# A nanobody against the calponin-homology domain of mouse sperm flagellar protein 2

The nanobody covers a mostly helical surface on the calponin-homology domain of mouse sperm flagellar protein 2. A loop leads into a helix that presents a leucine among small and polar side chains, and a second helical stretch alongside adds glutamines, an isoleucine and a threonine.

Target sequence: MSEILCQWLNQELRVSRTVSPKSFAKAFSNGYLIGEVLFKFELQSDFAEFSESRGSTAKLNNFSRLQPTLHLLGLQFDQNVAQSIITEKPGAATKLLYQLYIALQ

Starting nanobody: EVQLVESGGGLVQPGGSLTLSCAASGSISSIVLYAWYRQAPGKKRELVAEIFGDDKRDYMDSVKGRFTISRDNAKNSVYLQMNSLRAEDTAVYYCAAIRWSGLIILVTHWGQGTLVTVSS

In silico complex, binder last:
């Protein structure tokens, strides 16, 4: 699952940071790369407002900006999912990114 | 619906210590993050320290090793222990709480602020 996602992200979309199965949870923990993916599909017009700053406030703000778009795409996303991804809970980011991968095909 | 009351500010000499307290009341179960901010005269309000959940703490670089944020869930209180105080730490300190309102809105609640003056 995460190997398919990494191939899509690195080779097809060519996101700004190379992602691996080992680095997946950390790479997505701030929501920035999710915003980048959506921006590449012209779905996140406010991507310029996303921050890569450390700290949970910046991460929460990124996920707050993502929520309307993820909801519109029909993804299962709420504050609990956001917190699981921010805290790098195993599988949390992968589950969301797989839903996004399917939705964007 | 969320009230934050700061206390513990005052006048202190350089090298001294203070503990700031922030008591939270109201609809506090949805709070995801507590933070301390400060604002010195003529400067923008800046993040000093934050605590996400029970145990994830972050600090601005200039206070690392000198300040410690903590919380006491039984008392619904957040603390900022300030050690080795310097003149540049002089500011009004604000407690902030961040919560989700519905699915897409973050709401920040602010305390009234407490003045810390570091002067010889």
């Amino acid at each position: 699952m995460s190997e398919i996602l990494c191939q899509w992200l690195n080779q097809e979309l060519r996101v700004s940071r190379t992602v691996s199965p080992k680095s997946f949870a950390k790479a997505f923990s701030n929501g920035y790369l999710i915003g980048e993916v959506l921006f590449k599909f012209e779905l996140q017009s406010d991507f310029a407002e996303f921050s890569e700053s450390r700290g949970s406030t910046a991460k929460l703000n990124n996920f707050s900006r993502l929520q309307p778009t993820l909801h519109l795409l029909g993804l299962q996303f709420d504050q609990n999912v956001a917190q699981s991804i921010i805290t790098e809970k195993p599988g949390a980011a992968t589950k969301l990114l797989y839903q996004l991968y399917i939705a964007l095909q | 619906e969320v009230q934050l009351v700061e206390s513990g500010g005052g006048l202190v000499q350089p090298g001294g210590s203070l503990t700031l307290s922030c008591a939270a009341s109201g609809s506090i179960s949805s709070i995801v993050l507590y933070a301390w901010y400060r604002q010195a005269p003529g400067k923008k309000r800046e993040l000093v320290a934050e605590i996400f959940g029970d145990d994830k703490r972050d600090y601005m670089d200039s206070v690392k090793g000198r300040f410690t944020i903590s919380r006491d869930n039984a008392k619904n209180s957040v603390y900022l222990q300030m050690n080795s105080l310097r003149a540049e730490d002089t500011a009004v300190y604000y407690c902030a709480a961040i919560r989700w309102s519905g699915l897409i809105i973050l709401v920040t609640h602010w305390g009234q602020g407490t003045l810390v003056t570091v002067s010889s």

Numbering is sequential along each chain, with no antibody scheme. Target L60 lies at the centre of the site, surrounded by binder V32 and L33 from CDR1, F52 from CDR2, and W100 and L106 from CDR3. Each round mutates the parent, meaning the best nanobody so far. All structures and outcomes here are computed, and none has been checked at the bench.

## Round 1: I104G

Binder I104, in CDR3, rests against target P68, and its backbone hydrogen-bonds to S64. With glycine there, the design is much more likely to bind, by the model, and becomes the parent. G104 only grazes target S64, R65 and P68, while binder E50 gains a hydrogen bond to the target T57 backbone. The β-branched isoleucine may have kept the nanobody from seating well.

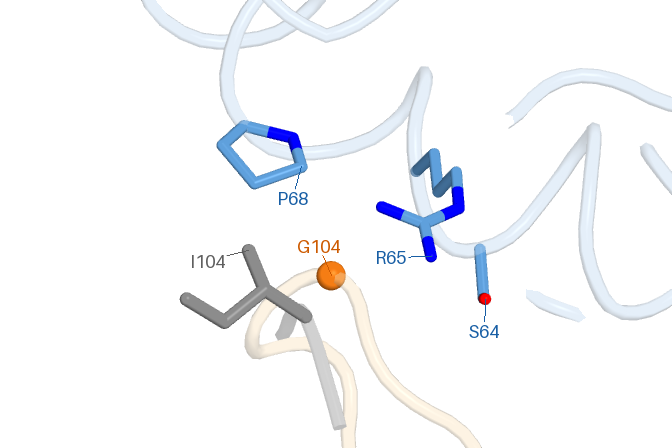
I104G beside target S64, R65 and P68, with the old side chain gray, the new residue orange and the target blue. Only one of the repeated predictions is pictured each time, with dashes for its possible hydrogen bonds; the discussion ignores those that don't recur across predictions.

## Round 2: D58E

D58, in the binder's CDR2, just brushes target S56. Lengthening it to glutamate is predicted to be neutral, so the parent stays. E58 skims target R54, G55 and S56, while binder E50 loses some contacts, perhaps cancelling any gain.

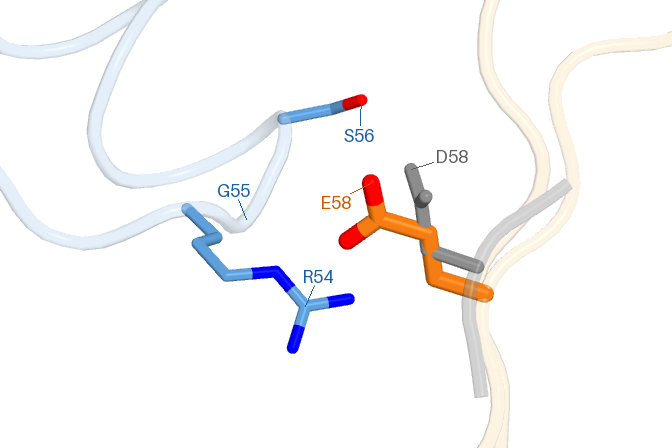
D58E with target R54, G55 and S56.

## Round 3: G102S

Binder G102, in CDR3, makes only glancing contact with target Q67. Serine is predicted to be harmless but no help, and is not kept. It touches Q67 just as lightly, which suggests the added hydroxyl has little to engage.

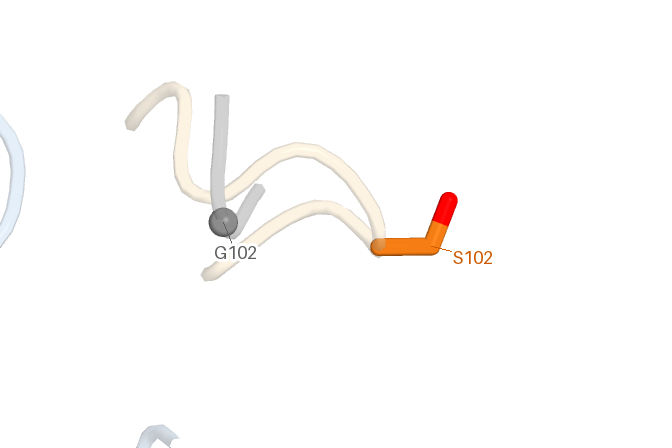
G102S, with no target residue near enough to draw.

## Round 4: G104R

Arginine replaces the binder glycine that grazes target S64, R65 and P68. The mutation is predicted to be strongly deleterious. No reliable pose emerges, so one can only guess that a bulky, charged group is hard to accommodate here.

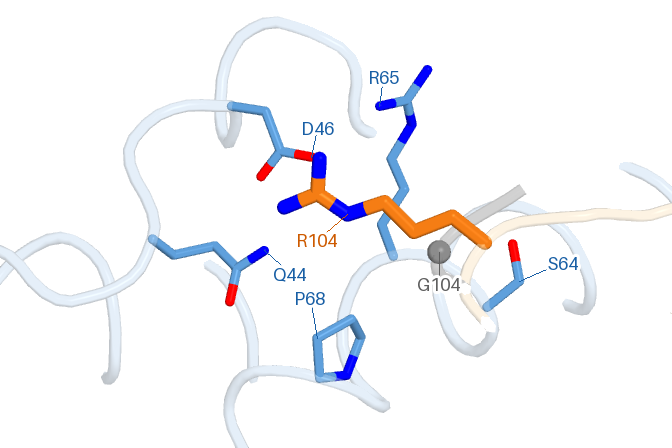
G104R with target Q44, D46, S64, R65 and P68.

## Round 5: E50Q

Binder E50, in CDR2, lies against target G55 and S56, hydrogen-bonding to the S56 and T57 backbone and the T57 side chain. By the model, the glutamine variant is far less likely to bind, and its placement is uncertain. S56 and T57 begin a target helix, where free backbone NH groups favor a carboxylate. A neutral amide probably caps that helix poorly despite its similar shape.

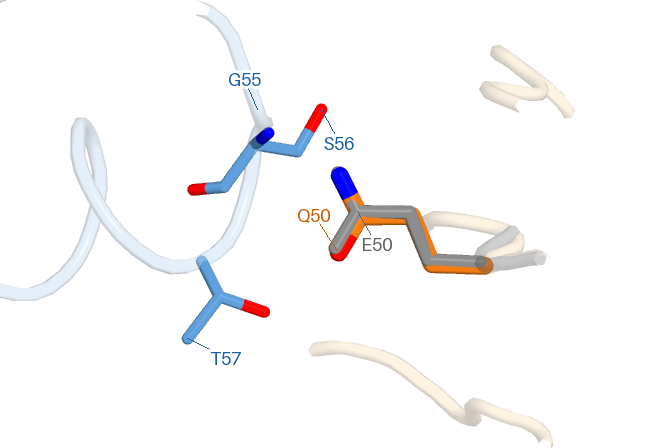
E50Q laid onto the parent's pose, near target G55, S56 and T57.

## Round 6: V32Y

In the parent, V32 contacts target L60 and Q79. Tyrosine is predicted to be very harmful. The complex cannot be modelled with confidence; plausibly the ring is too large for the space valine fills.

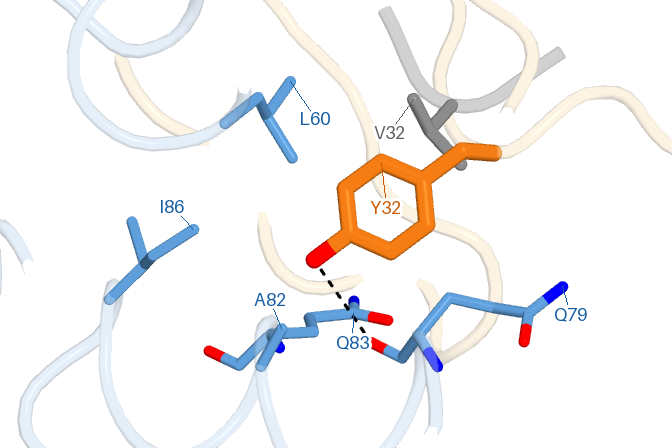
V32Y among target L60, Q79, A82, Q83 and I86.

## Round 7: G53L

Binder G53, in CDR2, scarcely reaches target Q83. The leucine variant is predicted to bind more weakly. L53 adds no real packing, and although binder D54 gains a hydrogen bond to Q83, binder L33 and E50 lose their packing against target S56 and G55, respectively. A side chain here may distort the loop.

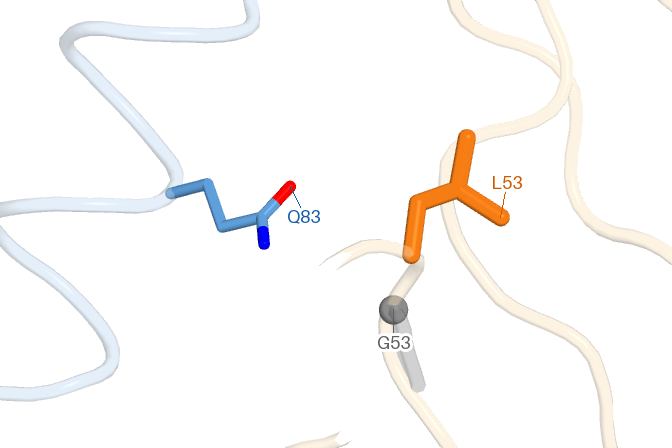
G53L next to target Q83.

## Round 8: L33F

Binder L33 sits on target S56 and L60. Enlarging it to phenylalanine is predicted to be strongly deleterious. The ring keeps both contacts and adds target T57, but T57 loses its hydrogen bonds with binder E50 and its packing with binder I98. The extra bulk seems to displace more valuable interactions at the start of the helix.

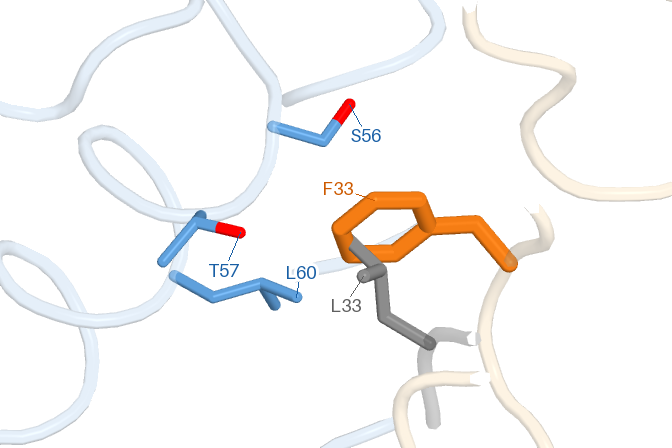
L33F against target S56, T57 and L60.

## Round 9: G104D

Aspartate replaces binder G104, which lightly touches target S64, R65 and P68. The model makes this design much less likely to bind and offers no dependable pose. A short carboxylate might lose water here without finding a partner.

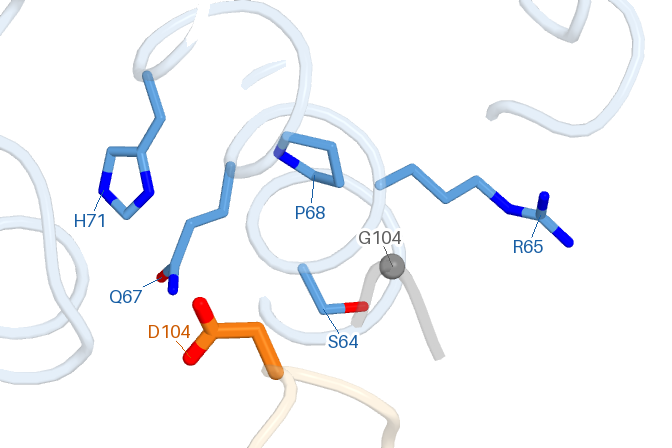
G104D laid onto the parent's pose, near target S64, R65, Q67, P68 and H71.

## Round 10: D58Y

Binder D58, in marginal contact with target S56, becomes tyrosine. The prediction is weaker binding. Y58 lies against target R54 and G55 and nothing is lost elsewhere, so the contacts do not explain the result.

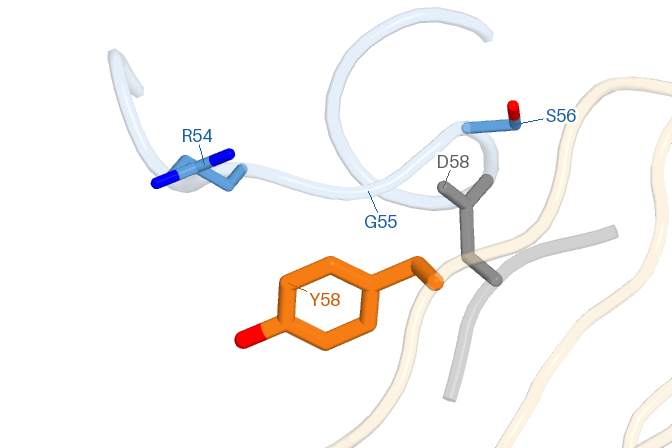
D58Y with target R54, G55 and S56.

## Round 11: V32F

Phenylalanine replaces binder V32, which touches target L60 and Q79. This variant is predicted to bind much more weakly. F32 reaches further, to target Q83 and I86, but its neighbor L33 comes away from target S56 and L60. Together with the tyrosine result, this suggests an aromatic ring wedges the central interface apart.

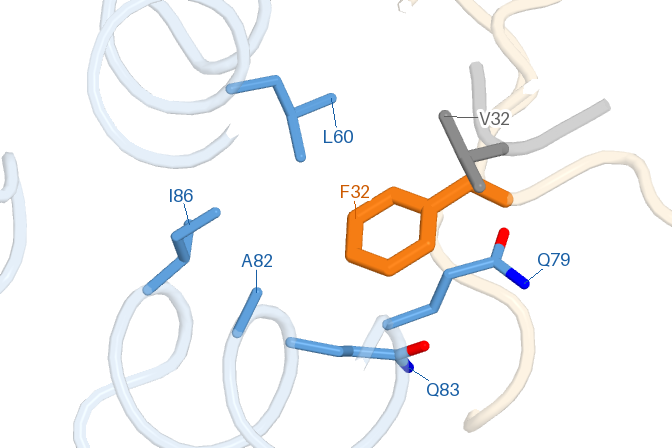
V32F among target L60, Q79, A82, Q83 and I86.

## Round 12: G53E

Binder G53, at the fringe of target Q83, becomes glutamate. Binding is far less likely, by the model, and there is no trustworthy pose to inspect. Since leucine also does harm, the loop may need glycine's small size or backbone freedom.

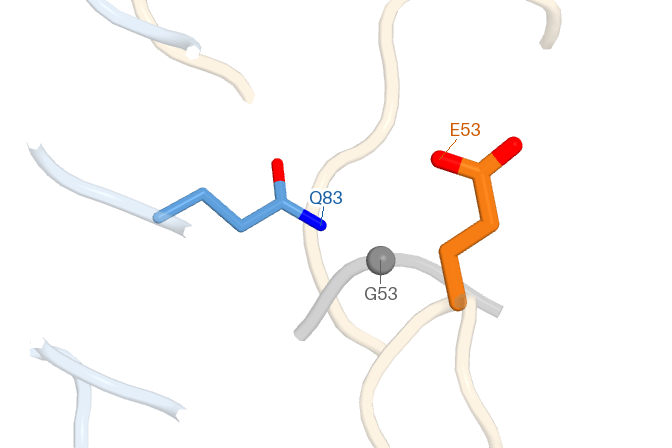
G53E next to target Q83.

## Round 13: E50S

Serine replaces the binder glutamate that hydrogen-bonds to target S56 and T57. The change is predicted to be deleterious. S50 hardly reaches T57, although binder D58 picks up a hydrogen bond to the target S56 backbone. Serine appears too short to cap the helix, and D58 standing in may be why it costs less than glutamine.

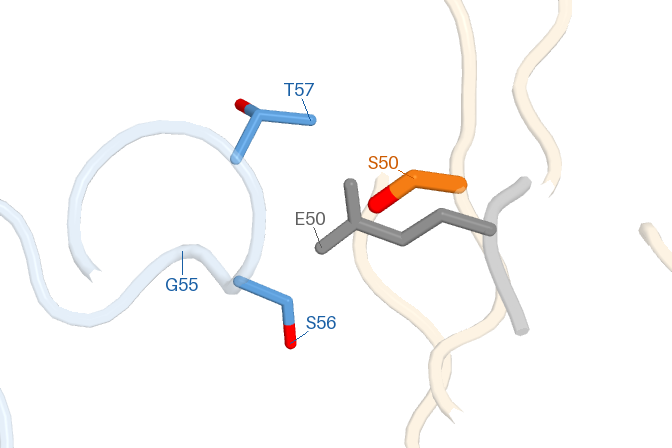
E50S by target G55, S56 and T57.

## Round 14: W100D

Binder W100 spreads across target L60, F63, S64, Q67, F77, Q79 and A82, and hydrogen-bonds to Q67. With aspartate instead, the nanobody is predicted to bind far more weakly. It has no well-defined pose, presumably because a small, charged group cannot replace a broad ring on this partly hydrophobic patch.

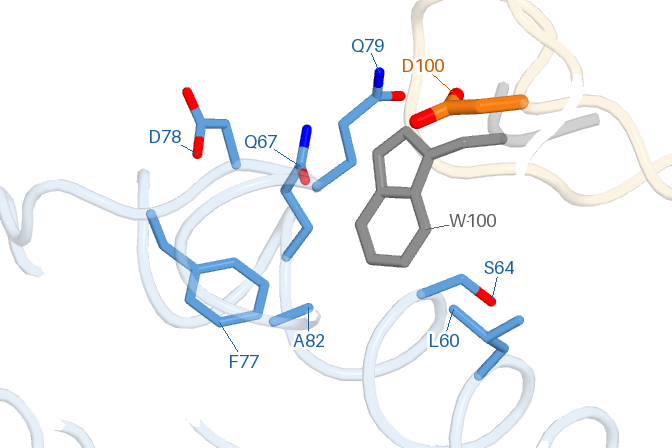
W100D laid onto the parent's pose, with target residues including L60, Q67, F77 and Q79.

## Round 15: L103P

In the parent's CDR3, L103 only skims target P68. Proline is predicted to be harmful. P103 meets target Q67 and binder G104 gains a backbone hydrogen bond with target S64, but binder L33 and E50 lose contacts at target G55 and S56. A stiffer loop may tilt the nanobody away from that end of the site.

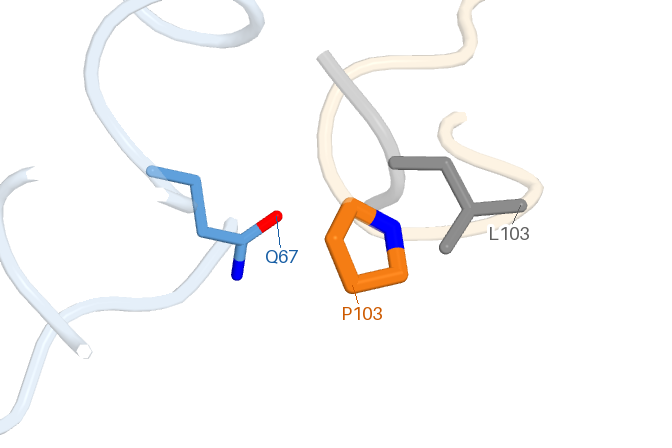
L103P beside target Q67.

## Round 16: G104M

Methionine replaces binder G104, with its faint contacts to target S64, R65 and P68. The design is predicted to bind more tightly and becomes the parent. The pose shifts, and M104 settles against target F63, Q67, F77, D78 and Q79, its backbone hydrogen-bonding to S64. Binder W100 gives up target F63 and Q67 and now hydrogen-bonds to Q83. Methionine probably suits this aromatic patch because it is unbranched, unlike isoleucine, and uncharged, unlike arginine or aspartate.

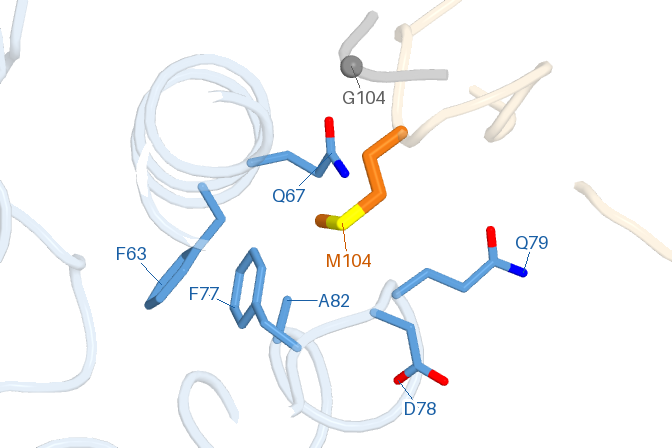
G104M with target F63, Q67, F77, D78, Q79 and A82, the old binder laid onto the new pose.

## Round 17: L106H

Binder L106 covers target L60, N61 and S64. Against the new parent, histidine is predicted to be deleterious. H106 keeps L60 and hydrogen-bonds to N61, but binder V32 and L33 both lose hold of L60. The new polar contact apparently does not repay the loosened hydrophobic cluster.

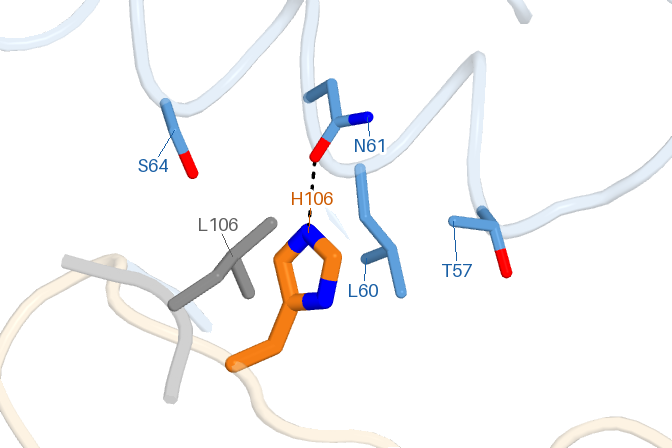
L106H with target T57, L60, N61 and S64.

## Round 18: F52L

Binder F52 bridges the two helical stretches, touching target S56, L60, Q83, I86 and T87. Leucine leaves the design less likely to bind, by the model. It retains only S56 and I86, and binder E50 loses its hydrogen bonds to target T57. Spanning this gap seems to need the ring's reach.

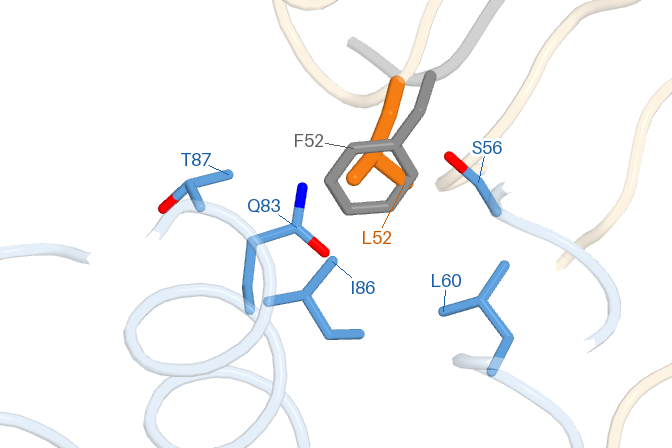
F52L among target S56, L60, Q83, I86 and T87.

## Round 19: L33A

In this parent, L33 contacts target S56, T57 and L60. Trimming it to alanine is predicted to be very harmful. A33 merely brushes S56, and binder E50 again loses its bonds to T57. With phenylalanine also costly, leucine looks like the size that fills the space while keeping E50 in place.

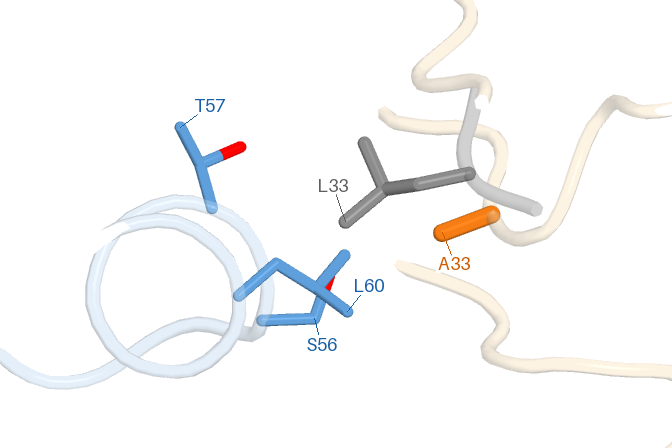
L33A against target S56, T57 and L60.

## The final design and what the target wants

The best design comes from round 16 and differs from the start only by I104M, reached through glycine. By the model, it is much more likely to bind than the starting nanobody, and its interface is predicted with confidence.

Final nanobody: EVQLVESGGGLVQPGGSLTLSCAASGSISSIVLYAWYRQAPGKKRELVAEIFGDDKRDYMDSVKGRFTISRDNAKNSVYLQMNSLRAEDTAVYYCAAIRWSGLMILVTHWGQGTLVTVSS

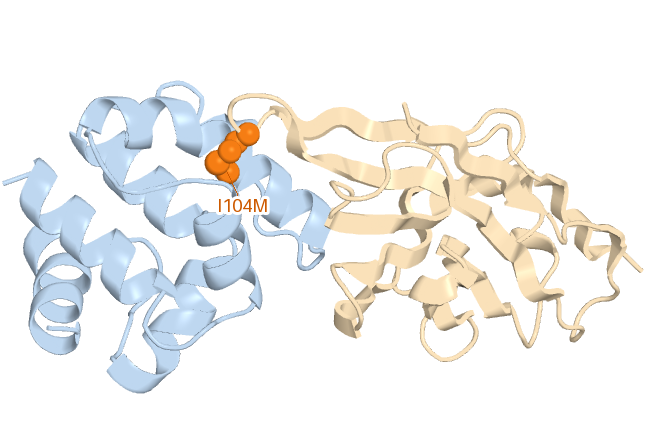
The final complex, with the target pale blue, the binder pale orange and the changed side chain, M104, as orange spheres.

The predictions favor a closely fitted hydrophobic cluster around target L60: compact valine at binder position 32, leucines at 33 and 106, phenylalanine at 52 and tryptophan at 100. On one side, they favor glutamate at binder position 50, with the length and charge to cap the helix at target S56 and T57. On the other, they favor flexible, nonpolar methionine at 104, reaching target F63 and F77.

They also favor keeping binder G53, while the mutations tried at 58 and 102 bring no gain. In the binder, they argue against aromatic rings at 32 or 33, smaller side chains at 33, 52 or 100, proline at 103, charge at 104 and histidine at 106. Added contacts tend not to help in these models when they disturb the helix cap or the packing around target L60.